Side-chain edits in a minibinder designed against a DUF4262 protein

The target was a DUF4262 domain-containing protein from Streptantibioticus silvisoli: MNDKYDTYLLMLRERIERDGYAAQYVFGDPATGAAPYGYTVGLHERDGYELVVCGLDASTTAVVLRRLAEQLRREAVQPVADLRVPGIIVGFDLLLRPVQDPDALGIVGALYGFDPPAWQAVWPDAKGHFPGDQEHGYGVSAAGQRLL

The starting design was a 90-residue minibinder: DDDDEELTLEDLLASARAASSSSSSSSLFLSASMSAEEIIARVKRRFPGSEPLSADEEVGYYWFRLANGRELGLLVDKENGGPSFFERER

The predicted pose of the binder on its target:
Amino acid sequence: MNDKYDTYLLMLRERIERDGYAAQYVFGDPATGAAPYGYTVGLHERDGYELVVCGLDASTTAVVLRRLAEQLRREAVQPVADLRVPGIIVGFDLLLRPVQDPDALGIVGALYGFDPPAWQAVWPDAKGHFPGDQEHGYGVSAAGQRLL
Amino acid sequence: DDDDEELTLEDLLASARAASSSSSSSSLFLSASMSAEEIIARVKRRFPGSEPLSADEEVGYYWFRLANGRELGLLVDKENGGPSFFERER
């Protein structure tokens, strides 16, 4: 049992060394109402934080995480609460929120033994409003994006 | 040269609908109660031409090489935050 988990963690370390991070995707669970989400593992080693996005399928999650990580690094931007990030979604910003529950990034804690800062990239509704805004028109964008 | 297409809000909305649908044939539903053979079979149906690189049924960790050269990592046991790993095509 522990050998198999350790083998998985070693494979993640190889991917982190190769690519600078590995992307992890947590499937949703309809029985509990948990939305799917994905997060980076190992990004903090060079950039000082991990990234999370919620409510999307695995392939779109990977694209958003990659483009966001690349843009923040290229522009030398350190995330702060309510930072708006243009250019990832045509015509809309992503909004960065601090992750307050580091247990959501369980593999990061398991691999490193500590919880680096993490930022959730929140995507808006069609009017450009985010979940939690007073003017937000709820729908599919709100249903899958509980703030972690 | 790998990101030829723009990412639109419509793409995210379609992705969110796909991610929330339990009845979609394109959805990949996995559980810890499934055998390794069933998990591999479901991955192969969702990603035709994929081949397993490693499988650990007891812990629920699986790695696949997809037909497009990408690698997909899966953790089916939700106790550890259950990841999937999806690497971009080269």
């Amino acid at each position: 049992m522990n050998d198999k988990y350790d083998t998985y963690l070693l494979m993640l370390r190889e991917r982190i060394e190769r690519d600078g991070y590995a992307a992890q995707y947590v499937f949703g669970d309809p029985a509990t109402g948990a939305a799917p989400y994905g997060y980076t593992v190992g990004l903090h080693e060079r950039d000082g934080y991990e990234l999370v996005v919620c409510g999307l399928d695995a392939s779109t999650t990977a694209v958003v995480l990659r483009r966001l990580a690349e843009q923040l690094r290229r522009e030398a931007v350190q995330p702060v609460a309510d930072l708006r990030v243009p250019g990832i979604i045509v015509g809309f910003d992503l909004l960065l929120r601090p992750v307050q529950d580091p247990d959501a990034l369980g593999i990061v804690g398991a691999l490193y033994g500590f919880d680096p800062p993490a930022w959730q990239a929140v995507w808006p509704d069609a009017k450009g409003h985010f979940p939690g805004d007073q003017e937000h028109g709820y729908g599919v964008s709100a249903a899958g994006q509980r703030l972690l | 040269d790998d990101d030829d297409e723009e990412l639109t809000l419509e793409d995210l909305l379609a992705s969110a609908r796909a991610a929330s649908s339990s009845s979609s044939s394109s959805s990949l539903f996995l559980s810890a109660s499934m055998s390794a053979e069933e998990i591999i079979a479901r991955v192969k149906r969702r990603f035709p031409g994929s081949e397993p690189l490693s499988a650990d049924e007891e812990v629920g960790y699986y790695w696949f090489r997809l037909a497009n050269g990408r690698e997909l990592g899966l953790l089916v046991d939700k106790e550890n935050g259950g990841p999937s790993f999806f690497e971009r095509e080269r």

The site included a target helix bearing Tyr8 and Met11, a strand running through Gln24 and Tyr25, and a largely nonpolar surface around Leu56, Ile89 and Trp123. The binder's first helix lay against that surface. All structures and binding effects described here were inferred by computation, not observed in experiments. Each variant was made from the current lead, initially the starting design.

With Trp63→Leu + Lys78→Arg + Asn80→Phe, the binder was predicted to bind better. Loop residue Asn80 had touched target Tyr5, whereas Phe80 also reached Gly106, Ile107 and Ala110, a patch suited to an aromatic ring. Neither Leu63 nor Arg78 made a lasting contact. Phe80 was therefore a plausible contributor, although the edits came together and the binder also shifted position. This variant became the current lead.

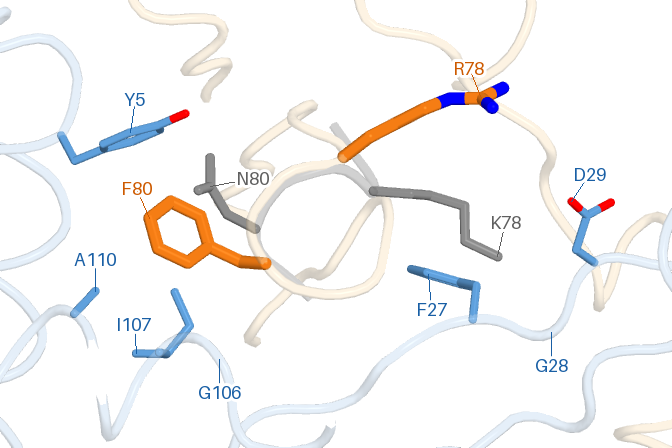
Asn80→Phe and Lys78→Arg near target Tyr5, Phe27 and Ile107, with old side chains gray, new ones orange and target residues blue. Only one of the repeated predictions is pictured each time, with dashes for its possible hydrogen bonds; some don't hold up in repeat predictions, and the text doesn't count them.

The Ser15→Asn + Asp77→Phe + Gly81→Met edits severely compromised predicted affinity. Helical Ser15 had hydrogen-bonded to target Asp57 and Thr60, and loop residue Asp77 had formed a salt bridge with target Lys4, which phenylalanine cannot do. Disturbing these polar pairings may have been costly, but the variant could not be placed reliably on the target.

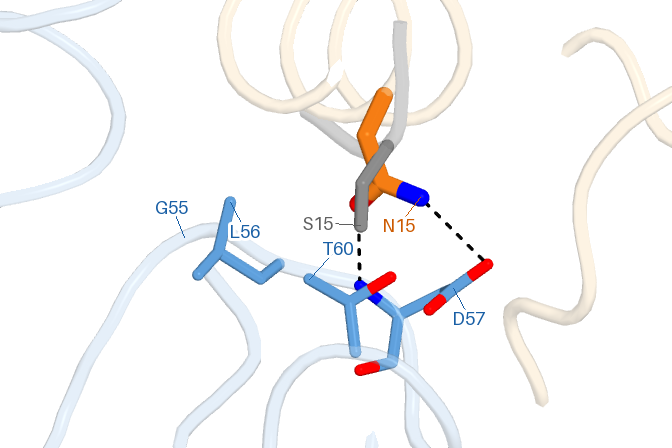
Ser15→Asn beside target Leu56, Asp57 and Thr60.

After Leu7→Glu + Glu79→Asp, the binder was expected to hold the target more loosely than the current lead did. No dependable complex emerged. Leu7 had made a backbone hydrogen bond with target Val90, and its largely nonpolar surroundings may have disfavored a charge. Shortening Glu79 could also have broken its hydrogen bond to target Tyr5.

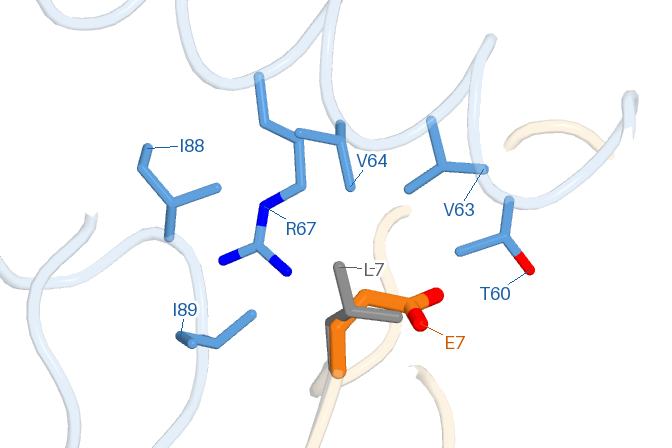
Leu7→Glu among target Val63, Val64, Arg67 and Ile89.

With Leu7→Glu + Ala18→Gly + Leu75→Ile + Phe86→Ser, the binder was predicted to bind far worse, and its placement was uncertain. Strand residues Leu75 and Phe86 had both rested against target Tyr8, with Phe86 also meeting target Met11. Serine would remove much of that nonpolar cover, and glycine tends to weaken helices. Either might explain the steeper decline than in the previous Glu7 variant.

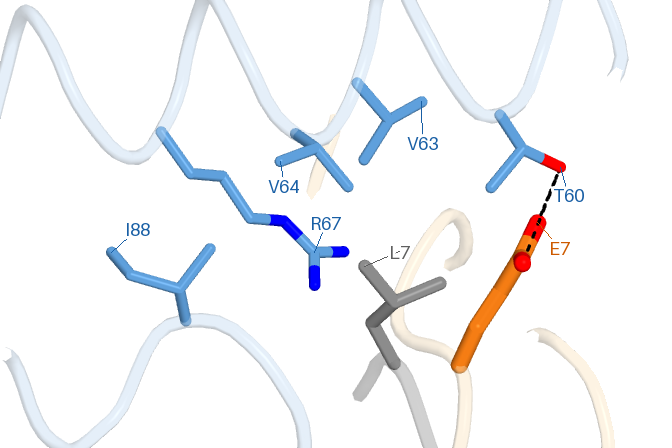
Leu7→Glu near target Thr60, Val63, Val64 and Ile88.

The Glu5→Trp + Leu12→Met edits left predicted affinity about the same. Trp5 preserved a backbone hydrogen bond to target Arg67 and added contact with target Val63. In the helix, Met12 still met target Leu56, Ile89 and Trp123 while exchanging Thr60 for Val64, suggesting that this surface accepted another hydrophobic residue of similar size. Neither edit was carried forward.

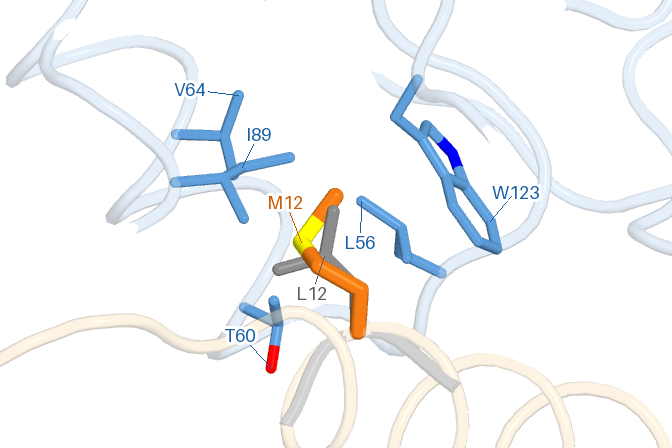
Leu12→Met among target Leu56, Val64, Ile89 and Trp123.

After Asp4→Pro + Leu75→Val + Ser84→Thr + Glu87→Arg, the modelled grip was looser than the current lead's. Proline could not preserve Asp4's salt bridge to target Arg66, and valine offered less reach toward target Tyr5 and Tyr8. Ser84 had hydrogen-bonded to target Gln24. Without a trustworthy structure, the cause remained unresolved.

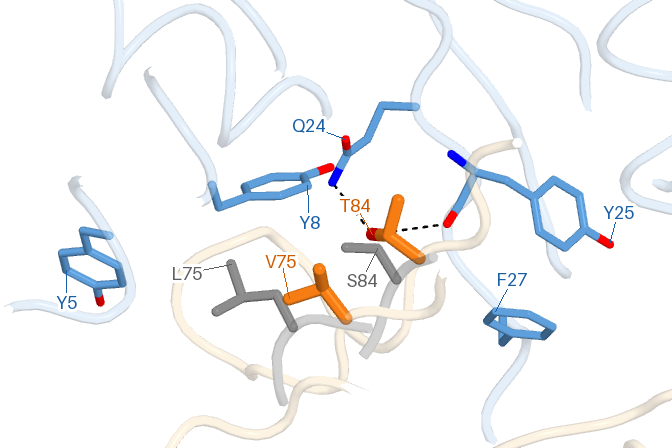
Ser84→Thr and Leu75→Val near target Tyr5, Tyr8 and Gln24.

With Glu5→Lys + Ser22→Pro + Gly81→Arg + Ser84→Gln, the binder was predicted to bind far better. Gly81 had only grazed target Val26, but Arg81 extended from its loop to target Tyr37 and Ala104 and formed a salt bridge with Asp101. On the adjoining strand, Gln84 kept the hydrogen bond to target Gln24, added one to Tyr39 and lay against Val26. Lys5 retained its backbone bond, and Pro22 made no persistent contact. The longer polar side chains at 81 and 84 probably reached partners that the short ones could not, although neither was tested alone. This variant became the current lead.

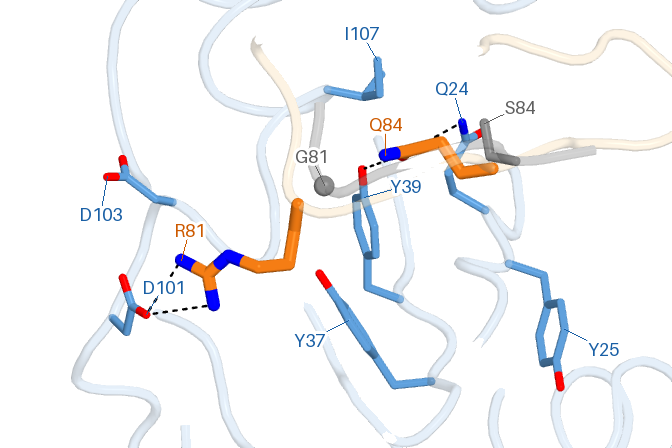
Ser84→Gln and Gly81→Arg with target Gln24, Tyr37, Tyr39 and Asp101.

The Leu13→Glu + Asp77→Phe edits sharply reduced computed affinity. Phe77 still touched target Tyr5 but lost both the hydrogen bond to it and the salt bridge to target Lys4. Glu13 meanwhile put a charge against nonpolar target Val140. Both Phe77 variants had fared badly, suggesting that aspartate's polar bonds mattered, though each carried other edits.

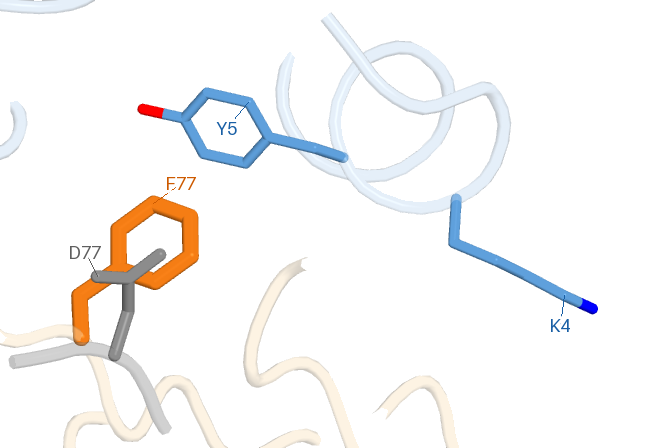
Asp77→Phe beside target Lys4 and Tyr5.

After Glu6→Leu + Phe85→Ala + Arg88→Ser + Glu89→Gln, the binder was expected to hold on about as tightly as the current lead, which was retained. Ala85 gave up packing against target Tyr25 but kept its backbone hydrogen bond there, which requires no particular ring. Ser88 lost the salt bridge to target Glu14. Closer contacts from Gln89 to target Arg18 and from binder Leu13 to target Trp123 may have compensated.

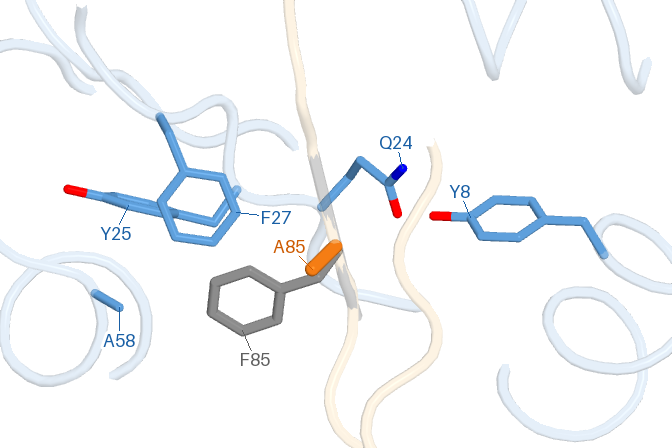
Phe85→Ala near target Gln24, Tyr25 and Phe27.

With Lys5→Gln + Gln84→Thr, the binder was predicted to bind worse. Position 5 kept its backbone bond to target Arg67. Thr84 hydrogen-bonded to target Tyr8 and Gln24 but no longer reached Tyr39 or Val26, and binder Arg81 slipped off target Tyr37. Like serine before it, threonine seemed too short to span this part of the site.

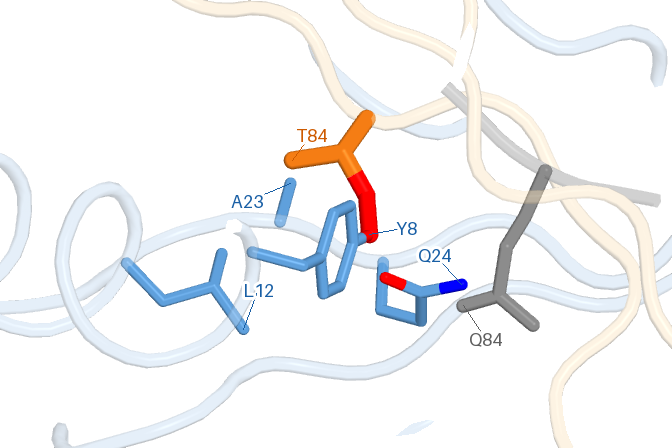
Gln84→Thr near target Tyr8 and Gln24, with the old binder laid onto the new pose.

The Tyr61→Lys + Leu74→Arg edits greatly weakened predicted affinity. Tyr61 had covered target Thr7 and Tyr8, while Leu74 had lightly brushed target Tyr8 and Phe27. Positive charges on these strands probably suited the uncharged, aromatic surface poorly, but the new complex was too uncertain to show this.

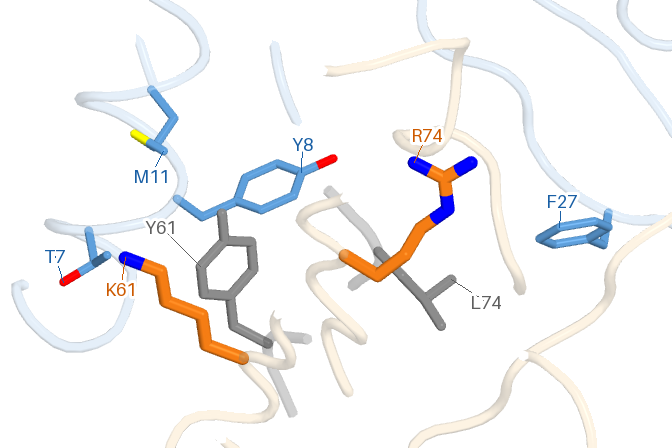
Tyr61→Lys and Leu74→Arg near target Thr7, Tyr8 and Phe27, with the variant laid onto the earlier design's pose.

After Leu74→Phe + Arg88→Trp, the binder was computed to hold on more loosely than the current lead. Phe74 settled against target Phe27, and Trp88 stayed on target Met11 but could not form the salt bridge with Glu14. The Ser88 variant had lost that bridge without a net penalty, so the contacts did not fully explain the decline.

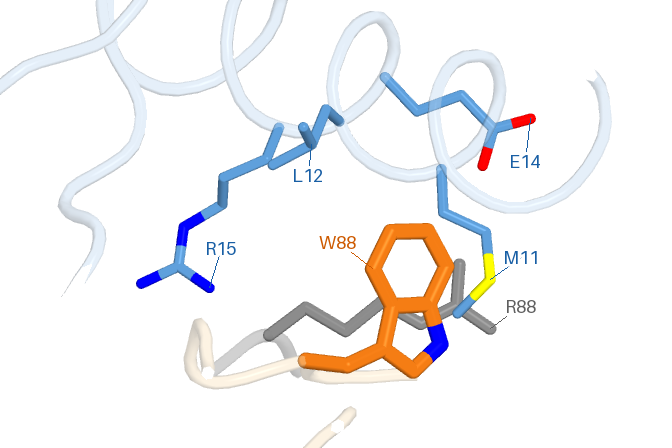
Arg88→Trp beside target Met11, Glu14 and Arg15.

With Leu28→Val + Gly73→Val, the binder was predicted to bind better. Val28 maintained its loop's contact with target Phe27, which binder Leu30 now also met. Gly73 had scarcely reached target Tyr8, whereas Val73 fitted against both Tyr8 and Met11. Valine favors strands and plausibly filled a gap beside the target helix, although its effect was not isolated. This variant became the current lead.

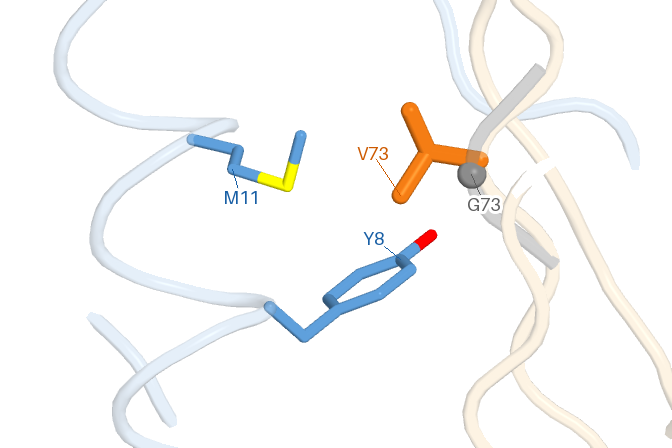
Gly73→Val with target Tyr8 and Met11.

The Leu9→Asp + Ser15→Tyr edits, both in the first helix, severely compromised modelled affinity. Leu9 had nestled among target Phe92, Pro124 and Ala126, of which Asp9 kept only Phe92. Tyr15 lost serine's hydrogen bonds to target Asp57 and Thr60. A charge on a nonpolar patch and a bulky ring in a small polar site were both likely liabilities.

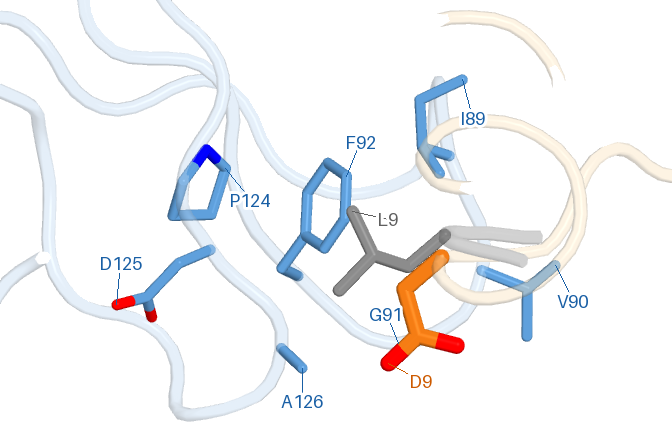
Leu9→Asp near target Phe92, Pro124 and Ala126.

After Phe29→Leu + Phe80→Met, the predicted hold was looser than the current lead's. Phe29 had lain against target Asp29 and Pro30, but leucine merely skimmed the aspartate. Met80 kept target Tyr5, Gly106 and Ile107 while losing Ala110. Broad rings apparently covered these surfaces more fully, though the loss could not be divided between the two loops.

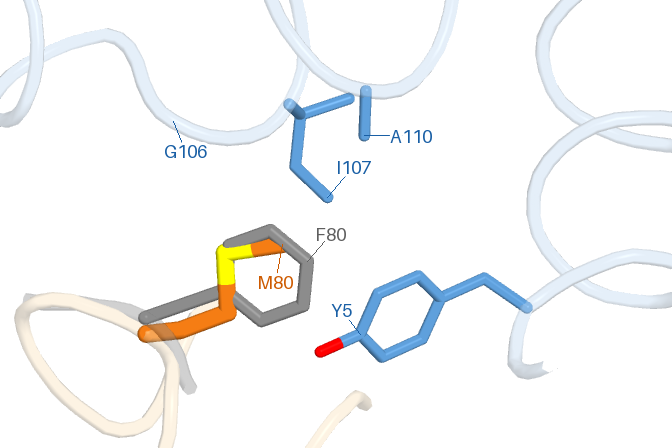
Phe80→Met among target Tyr5, Gly106, Ile107 and Ala110.

With Leu13→Met + Ala19→Thr + Pro83→Leu + Phe85→Tyr, the binder was predicted to bind far worse. Pro83 and Phe85 had paired backbone to backbone with target Phe27 and Tyr25, respectively. That pairing disappeared, with Leu83 now meeting target Ile107 and Tyr85 meeting target Met11, Arg15 and Ala22. The helix contacts changed less, making displacement of the strand the likelier cause.

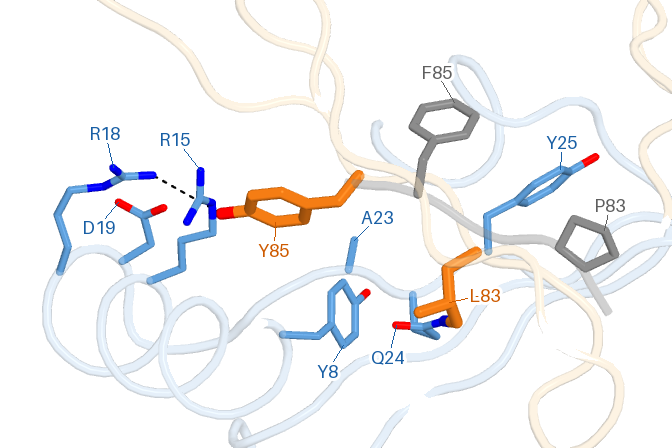
Phe85→Tyr and Pro83→Leu near target Arg15, Gln24 and Tyr25, with the old binder laid onto the new pose.

The best design carried Leu63, Arg78 and Phe80, then Lys5, Pro22, Arg81 and Gln84, and finally Val28 and Val73. It was predicted to bind far better than the starting design, with a confidently modelled interface. Its sequence was: DDDDKELTLEDLLASARAASSPSSSSSVFLSASMSAEEIIARVKRRFPGSEPLSADEEVGYYLFRLANGRELVLLVDREFRGPQFFERER

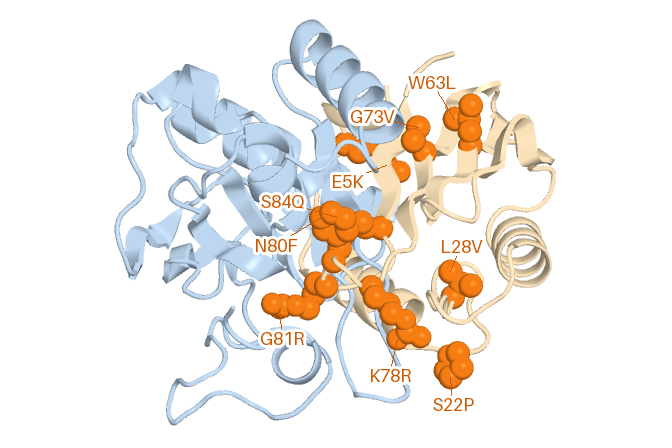
The whole final complex, with the target pale blue, the binder pale orange and side chains that differ from the start as orange spheres.

The predictions favored a binder with hydrophobic helix residues at 9 and 12, facing target Phe92 and Trp123, and a small hydrogen-bonding Ser15 beside target Asp57 and Thr60. They favored aromatic or aliphatic side chains at binder positions 61, 73, 75 and 86 around target Tyr8, with phenylalanines at 29 and 80. The preferred polar residues had the charge or length to meet specific partners: binder Asp77 for target Lys4, Arg81 for target Asp101, and Gln84 for target Gln24 and Tyr39. Backbone bonds at binder positions 7, 83 and 85 completed the interface. Although edits were always tested in groups, the predictions argued against charges at binder positions 7, 9, 13, 61 and 74, added bulk at 15, a shorter side chain at 84, and changes that pulled the binder's strand away from target Tyr25 and Phe27.